User: The target is a bacterial ASCH domain-containing protein, or possibly one domain of it: MRDVYPKRKGDGSLFIPLRTEFFDQFRAGTKREEFRPYGPRWNERTCKPGRKVTLSRGYSRDRLKGKVAGFRVDENPIALPGWLECYGEGGKAACIEIEL

The starting binder is a nanobody, numbered sequentially along its chain: QVQLVESGGGLVQAGGSLRLSCAASGSVSRVLEYGWYRQAPGKERELVAAIMARDGSTYYADSVKGRFTISRDNAKNTVYLQMNSLKPEDTAVYYCAASYDMGYFDYWGQGTQVTVSS

Backbone model:
């Protein structure tokens, strides 16, 4: 399926599109982890510590650059900030620690 | 699994209006975001508008701001694109899309043709 955002094929960067408020929280330093559905797109191979990360502010061209600092799976993610509102009950969360 | 079915496309004169509908069925409770894309002949598919399923916040491409409105009827699981002040450059196949994963649209409708004559 085609992606909404351009993939960064040449640089190997993990591209993470964010809602504006979550992007702004990363910029402000009040958010250090991103939570995504654990699976083919978000897992131990795609989110290796040290991999470069590009965060986007919604559909804009505004970007933050960083790297994966850590990765963990949350088997019961309902208590993670914003999880229930975004992804509902069930499933596992890829918890991607990002250092800017 | 989300099935998406577009309707409402057609031929319209410049300056006219059309309303596209996208009926969603299946695992719709998991949808994070709906989008309307368009693809003109020889061009890449582009995002026109998007709406977050839970809070209704919207996005519009610059080329359609002020002319197009995306909306959603939660009770009917239907997403609309109201297109006003249509221009020949709006001519394209319009696709409804759904996302389970912020910024990545994995489910697509068949598309509906919109043709704007000058």
């Amino acid at each position: 399926m085609r992606d909404v955002y351009p993939k960064r094929k040449g640089d190997g960067s993990l591209f993470i599109p964010l809602r504006t408020e979550f992007f702004d929280q990363f910029r402000a330093g009040t958010k250090r982890e991103e939570f995504r559905p654990y699976g083919p797109r978000w897992n131990e191979r795609t989110c290796k510590p040290g991999r470069k990360v590009t965060l986007s502010r919604g559909y804009s061209r505004d970007r933050l650059k960083g790297k994966v600092a850590g990765f963990r799976v949350d088997e019961n993610p309902i208590a993670l900030p914003g999880w229930l509102e975004c992804y509902g009950e069930g499933g596992k969360a890829a918890c991607i620690e990002i250092e800017l | 699994q989300v099935q998406l079915v577009e309707s409402g496309g057609g031929l319209v004169q410049a300056g006219g209006s059309l309303r596209l509908s996208c009926a969603a069925s299946g695992s719709v409770s998991r949808v994070l975001e709906y989008g309307w894309y368009r693809q003109a002949p020889g061009k890449e598919r582009e995002l026109v508008a998007a709406i977050m399923a839970r809070d209704g916040s919207t996005y519009y491409a610059d080329s359609v701001k002020g002319r197009f409105t995306i909306s959603r009827d939660n009770a009917k699981n239907t997403v609309y694109l109201q297109m006003n002040s249509l221009k020949p450059e709006d001519t394209a196949v319009y696709y409804c899309a759904a996302s389970y994963d912020m910024g990545y649209f994995d489910y697509w409708g068949q598309g509906t043709q919109v043709t704007v004559s000058s």

What is the site like?

Expert: It combines basic residues (Arg19, Arg36, Arg41), ring-bearing residues (Pro17, Trp42, Tyr59) and a helix carrying Glu85 and Cys86. All structures and outcomes here come from computer prediction, not measurement.

User: Binder Asp55 in CDR2 forms a salt bridge with target Arg19. Tyr104 in CDR3 packs against target Asp3, Pro17, Arg41 and Trp42 and hydrogen-bonds to the Phe15 backbone. Is Asp55→Ser with Tyr104→Trp predicted to bind worse?

Expert: Yes, far worse, with no reliable pose. Serine loses the charge and tryptophan the hydroxyl, so either could be responsible.

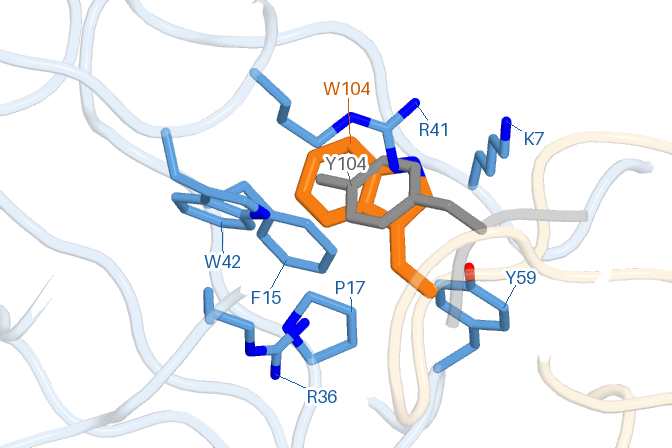
Tyr104→Trp near target Phe15, Pro17, Arg41 and Trp42, with the old side chain gray, the new one orange and target residues blue. In every panel, a dashed line is a polar contact in that particular model; some don't hold up in repeat predictions, and the text doesn't count them.

User: Arg54 in CDR2 lies against target Glu85 and hydrogen-bonds to its backbone, while Gly103 in CDR3 grazes target Tyr5 and Pro17. After Arg54→His and Gly103→Tyr, does predicted binding go down?

Expert: Yes, sharply, and the binder's placement becomes uncertain. Histidine has less reach than arginine, and a ring may not fit where glycine sits.

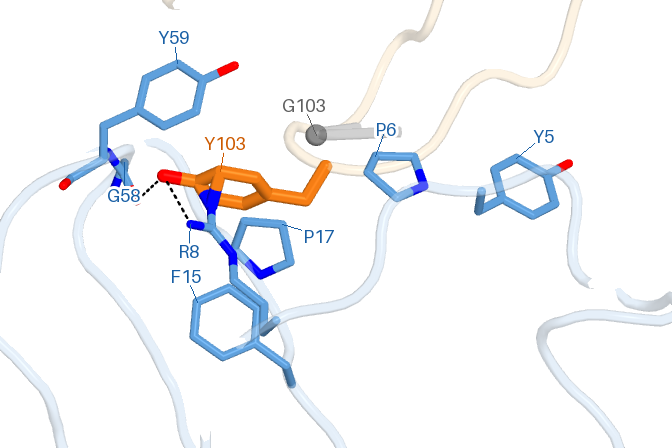
Gly103→Tyr near target Tyr5, Pro17 and Tyr59.

User: Ala50 in CDR2 just brushes target Tyr59. Is Ala50→Ser, paired with Tyr104→Trp at the Phe15 contact, predicted to be worse than the starting design?

Expert: Yes, much worse, again without a dependable pose. Tryptophan is common to two such results, making it the suspect.

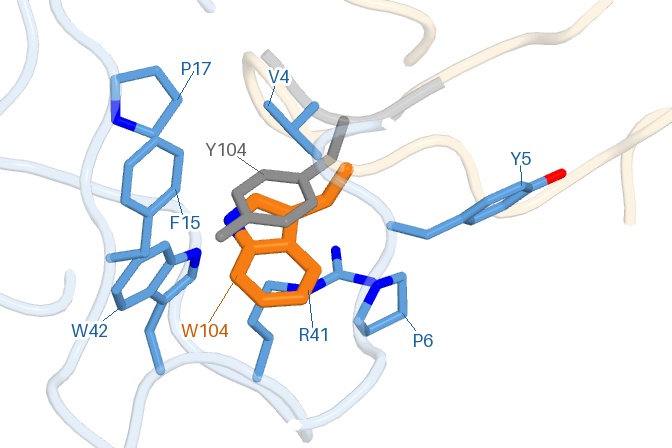
Tyr104→Trp near target Phe15, Pro17 and Trp42.

User: Like Gly103, binder Phe105 makes only faint contact, in its case with target Arg2, Val4 and Tyr59. Can Gly103→Arg with Phe105→Tyr out-bind the starting design?

Expert: No, it is predicted to fall far short, and no convincing pose emerges. Position 103 may lack room for a large side chain.

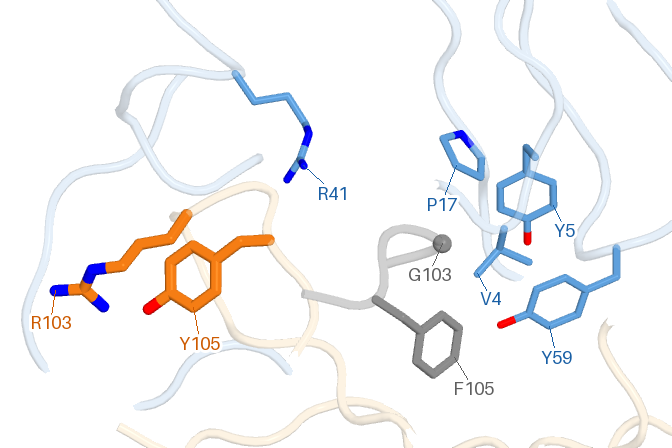
Gly103→Arg and Phe105→Tyr, laid onto the earlier pose, near target Val4, Pro17 and Tyr59.

User: Tyr100 in CDR3 skims target Pro37 and Tyr87. Is Tyr100→Arg going to bind worse when combined with Asp55→Ser at the Arg19 salt bridge?

Expert: No, it is predicted to bind better, and both substitutions are carried forward. Ser55 has no lasting contact, Arg100 skims the same residues, and Tyr104 leaves target Asp3. The contacts don't explain the gain, but the salt bridge looks dispensable.

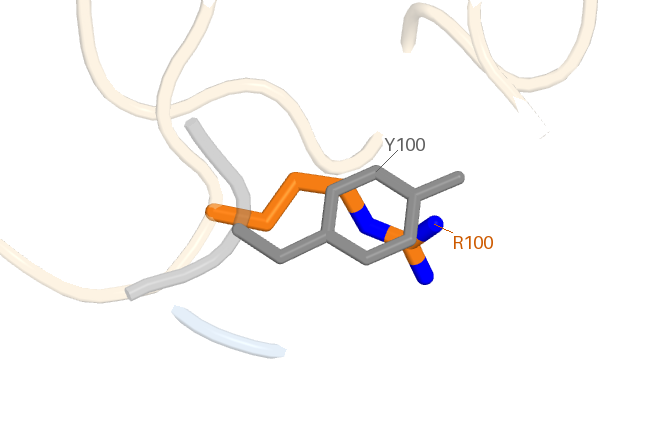
Tyr100→Arg, with no target residue close enough to be drawn.

User: Binder Arg54 still holds target Glu85. Met102 in CDR3 rests on target Leu18 and Arg19, with its backbone hydrogen-bonded to Arg36. After Arg54→Phe and Met102→Leu, does binding drop?

Expert: Yes, it goes down in the prediction. Leu102 keeps methionine's contacts and binder Ala50 settles against target Tyr59, but Phe54 only grazes Arg19 and Glu85. The ring may gain too little here to replace the lost hydrogen bond.

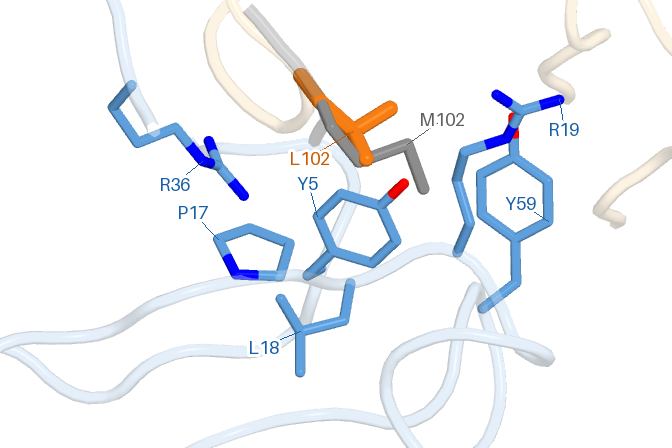
Met102→Leu near target Leu18, Arg19 and Arg36.

User: Leu32 in CDR1 now packs against target Cys86 and Tyr87. Is Leu32→Ala, with Arg54→Phe at the Glu85 contact, worse than the best design so far?

Expert: No, it's computed to be better, and both are kept. Ala32 retains target Tyr87, and Phe54 lies against Tyr87 and Gly88. Binder Met52 and Met102 gain target Cys86, and Ser55 gains Glu85, while Met102 leaves Leu18 and binder Glu33 stops packing on target Tyr59. The smaller residue at 32 may let the helix nestle against the phenyl ring.

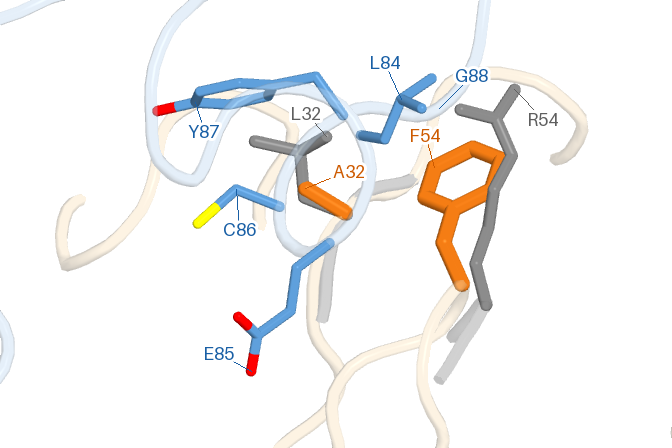
Leu32→Ala and Arg54→Phe near target Glu85, Cys86, Tyr87 and Gly88, with the old binder laid onto the new pose.

User: Binder Arg100 remains near target Pro37 and Tyr87, and Tyr104 still bonds to the Phe15 backbone. Can Arg100→Tyr with Tyr104→Trp out-bind the best design so far?

Expert: No, the prediction puts it far behind. Tyr100 makes the same faint contacts. Trp104 touches target Asp3, Phe15, Pro17 and Arg41 but loses the hydrogen bond and Trp42, suggesting that extra ring surface cannot replace tyrosine's fit.

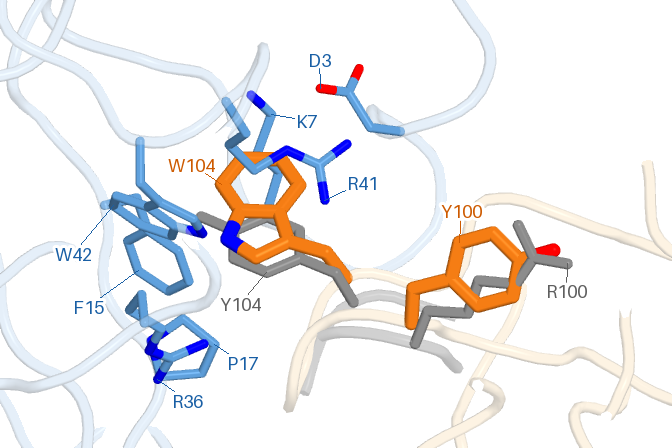
Tyr104→Trp and Arg100→Tyr, with target Phe15, Pro17, Arg41 and Trp42.

User: Asp106 in CDR3 touches target Tyr5 and forms a salt bridge with Arg41, which Tyr104 also contacts. Is Tyr104→Ile with Asp106→Tyr expected to bind worse?

Expert: Yes, far worse, with no trustworthy pose. Target Arg41 would lose both an aromatic neighbour and a counter-charge, and either loss could matter.

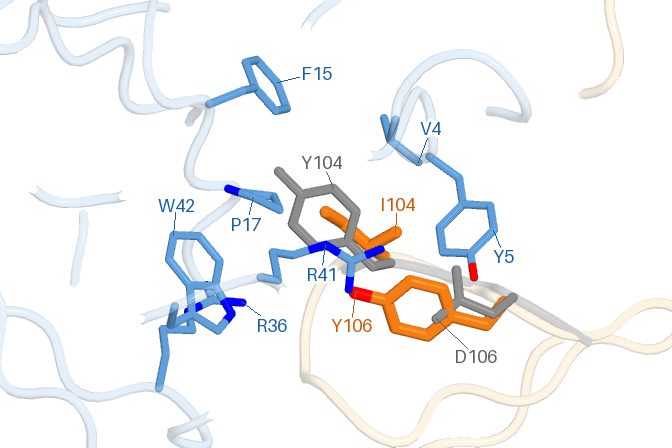
Tyr104→Ile and Asp106→Tyr, laid onto the earlier pose, near target Tyr5, Phe15 and Arg41.

User: Binder Phe105 now rests on target Tyr59, beside Tyr104 and its bond to Phe15. After Tyr104→Phe and Phe105→Val, does predicted binding go down?

Expert: Yes, it does. Phe104 packs against target Tyr5, Phe15, Pro17, Arg41 and Trp42 but cannot make the hydrogen bond, and Val105 has no steady contact. The drop is milder than with the other replacements at 104, so the six-membered ring probably helps by itself.

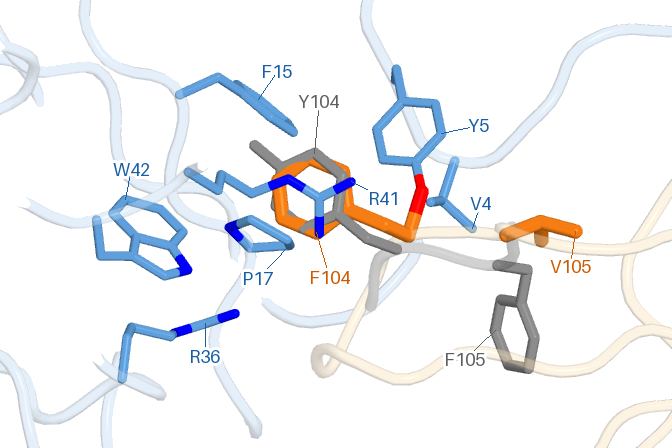
Tyr104→Phe and Phe105→Val near target Tyr5, Phe15, Pro17 and Trp42.

User: Asp101 in CDR3 forms salt bridges with target Arg36 and Arg41, and both touches and hydrogen-bonds to Trp42. Binder Phe54 covers target Tyr87 and Gly88. Is Phe54→Pro with Asp101→Glu worse than the best design so far?

Expert: Yes, it is predicted to be much worse and cannot be placed confidently. Glutamate keeps the charge but may reach too far, and proline could distort CDR2.

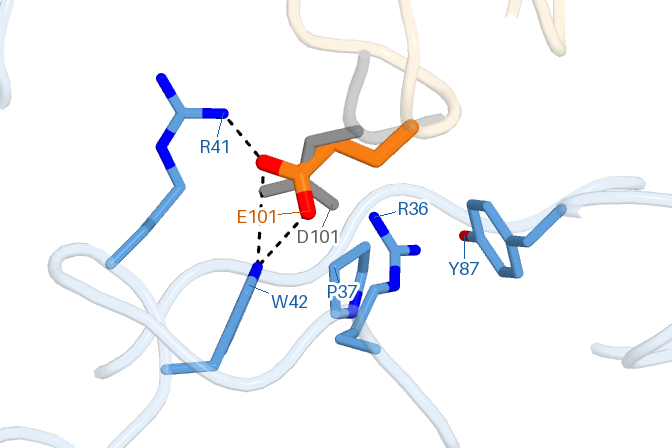
Asp101→Glu near target Arg36, Arg41 and Trp42.

User: Arg30 in CDR1 brushes target Glu89, Gly90 and Gly91. Can Arg30→His, with Tyr104→Val at the Phe15 contact, out-bind the best design so far?

Expert: No, it falls well short in the prediction, by a large margin. His30 makes no steady contact, Val104 keeps only target Pro17 and Arg41, and binder Asp101 loses its bridge to Arg36. Tyrosine may therefore help brace the neighbouring charge network.

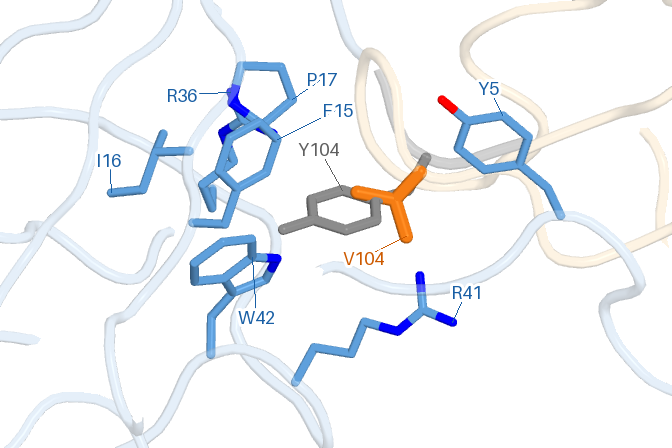
Tyr104→Val near target Phe15, Pro17, Arg36 and Arg41.

User: Binder Asp101 bridges the two target arginines, and Gly103 now grazes target Pro17 and Tyr59. Is Asp101→Gln with Gly103→Leu going to bind worse?

Expert: Yes, far worse as modelled, with no reliable pose. Glutamine cannot form salt bridges, and leucine may crowd the loop.

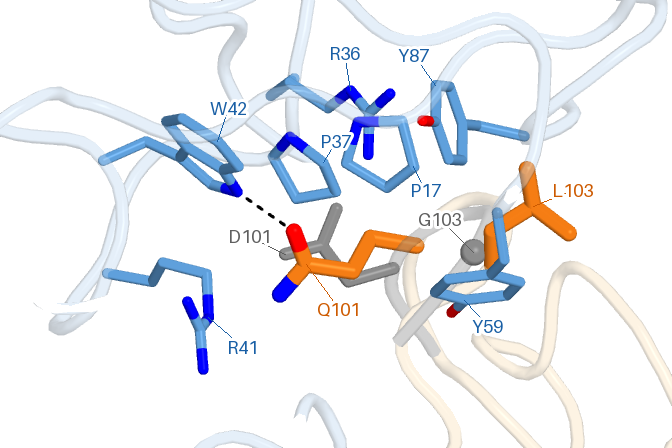
Asp101→Gln and Gly103→Leu near target Pro17, Arg36, Arg41 and Tyr59.

User: Binder Ala32 and Phe54 both lie against target Tyr87. After Ala32→Val and Phe54→Trp, does binding go down?

Expert: Yes, it is predicted to. Val32 keeps target Tyr87, while Trp54 touches Glu85 and Gly88. Binder Ser55 leaves Glu85, and Met102 loses a backbone hydrogen bond to Tyr87. The added bulk may nudge the helix away.

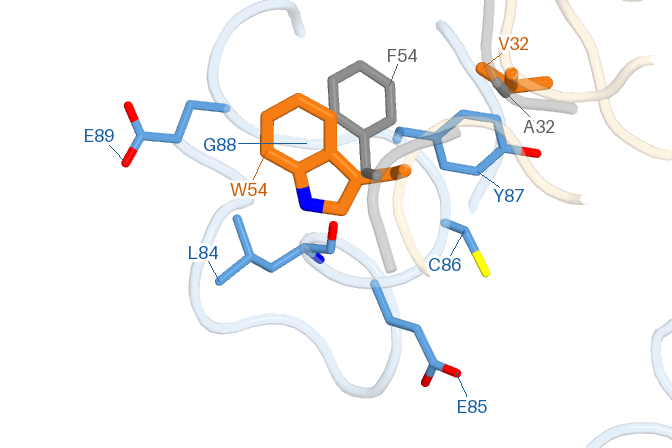
Ala32→Val and Phe54→Trp near target Glu85, Tyr87 and Gly88.

User: Ser99 in CDR3 has no steady target contact. Binder Met102 packs against target Cys86 and Tyr87, with backbone hydrogen bonds to Arg36 and Tyr87. Is Ser99→Gly with Met102→Leu worse than the best design so far?

Expert: No, it's predicted to be better, and both are carried forward. Gly99 also makes no steady contact, and Leu102 keeps methionine's. New hydrogen bonds join binder Arg30 to the target Glu89 backbone and binder Asp101 to target Tyr87. The loop may seat better, though neither substitution can take sole credit.

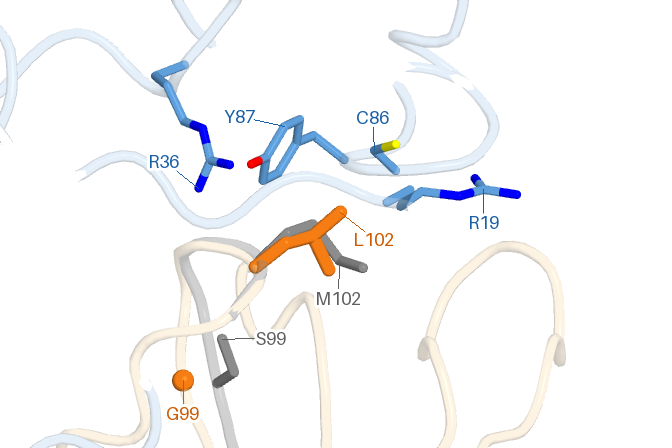
Met102→Leu and Ser99→Gly, with target Arg19, Arg36, Cys86 and Tyr87.

User: Binder Ala32 touches target Tyr87, and Asp101 now bonds to Arg36, Arg41, Trp42 and Tyr87. Can Ala32→Tyr with Asp101→Asn out-bind the best design so far?

Expert: No, predicted binding is far weaker and the pose is uncertain. Asparagine has aspartate's size without its charge, and tyrosine may collide with the helix.

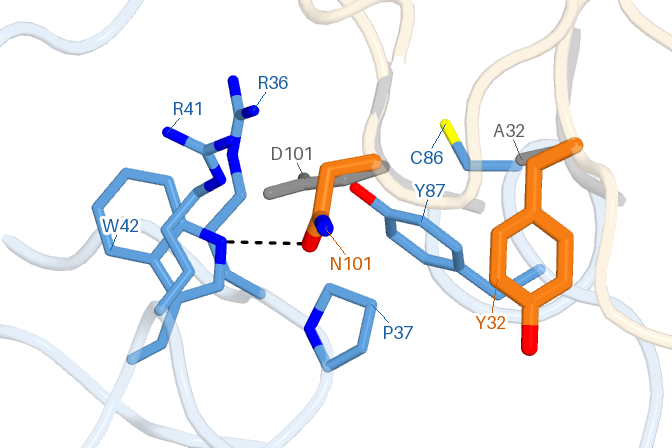
Asp101→Asn and Ala32→Tyr near target Arg36, Arg41, Cys86 and Tyr87.

User: Binder Phe54 covers target Tyr87 and Gly88, and Ser55 touches Glu85. Is Phe54→Trp with Ser55→His expected to bind worse?

Expert: Yes, worse. Trp54 adds target Cys86 and a hydrogen bond to the Tyr87 backbone, and His55 adds a backbone-to-backbone bond with Glu85. Binder Arg30 loses its bond to target Glu89, but the contacts don't clearly explain the decline.

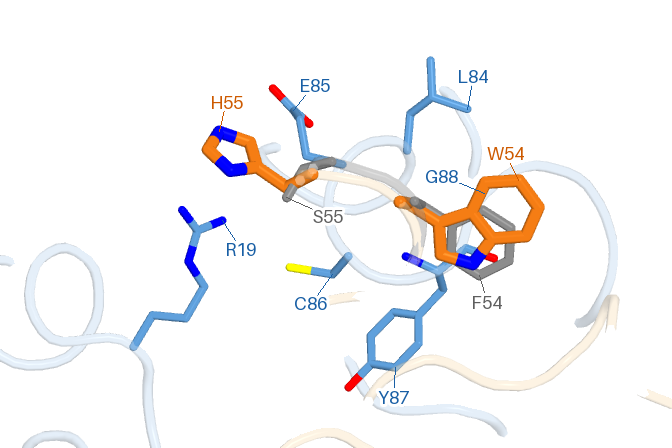
Phe54→Trp and Ser55→His near target Glu85, Cys86, Tyr87 and Gly88.

User: Glu33 in CDR1 hydrogen-bonds to target Tyr59, and binder Asp101 holds target Arg36 and Arg41. After Glu33→Trp and Asp101→Met, does predicted binding go down?

Expert: Yes, steeply, leaving no dependable pose. Both substitutions trade a bonded carboxylate for a hydrophobic group, which probably leaves polar partners unsatisfied.

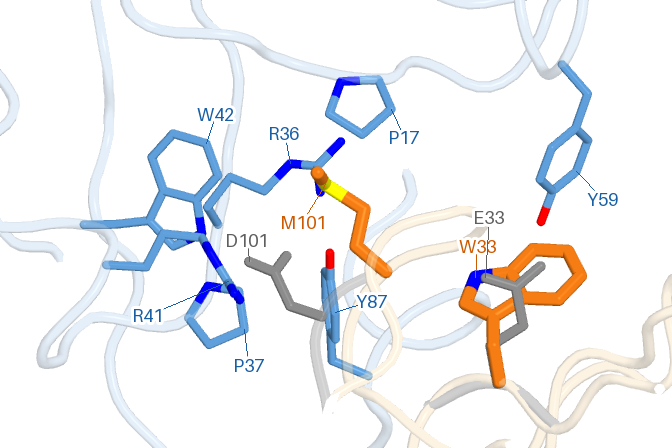
Asp101→Met and Glu33→Trp, laid onto the earlier pose, near target Arg36, Arg41 and Tyr59.

User: Which design is best overall?

Expert: The one with Leu32→Ala, Arg54→Phe, Asp55→Ser, Ser99→Gly, Tyr100→Arg and Met102→Leu. It has a confident pose and is predicted to bind far better than the start: QVQLVESGGGLVQAGGSLRLSCAASGSVSRVAEYGWYRQAPGKERELVAAIMAFSGSTYYADSVKGRFTISRDNAKNTVYLQMNSLKPEDTAVYYCAAGRDLGYFDYWGQGTQVTVSS

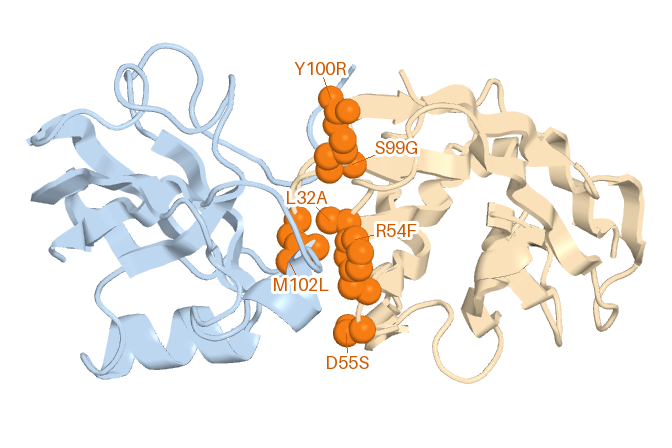
The final complex, with the target pale blue, the binder pale orange and the changed side chains as orange spheres.

User: What does this target want from a binder?

Expert: The predictions favor a CDR3 built on two anchors. Asp101 offers a short acid to target Arg36, Arg41 and Trp42, supported by Asp106. Tyr104 offers a ring to target Pro17, Arg41 and Trp42 and a hydrogen bond to the Phe15 backbone. Between them, the favored residues are leucine at 102, with its backbone bonded to the target, and glycine at 103.

Against the target's helix, they favor small Ala32 together with aromatic Phe54, and serine at 55. Binder Glu33 and Arg30 add hydrogen bonds to target Tyr59 and Glu89. Gly99 and Arg100 belong to improved designs despite little direct contact.

They argue against replacing Asp101 or Tyr104, enlarging Gly103, or adding bulk to the Ala32 and Phe54 pair. Since substitutions always come in twos, these preferences are inferences, firmest where they recur with different partners.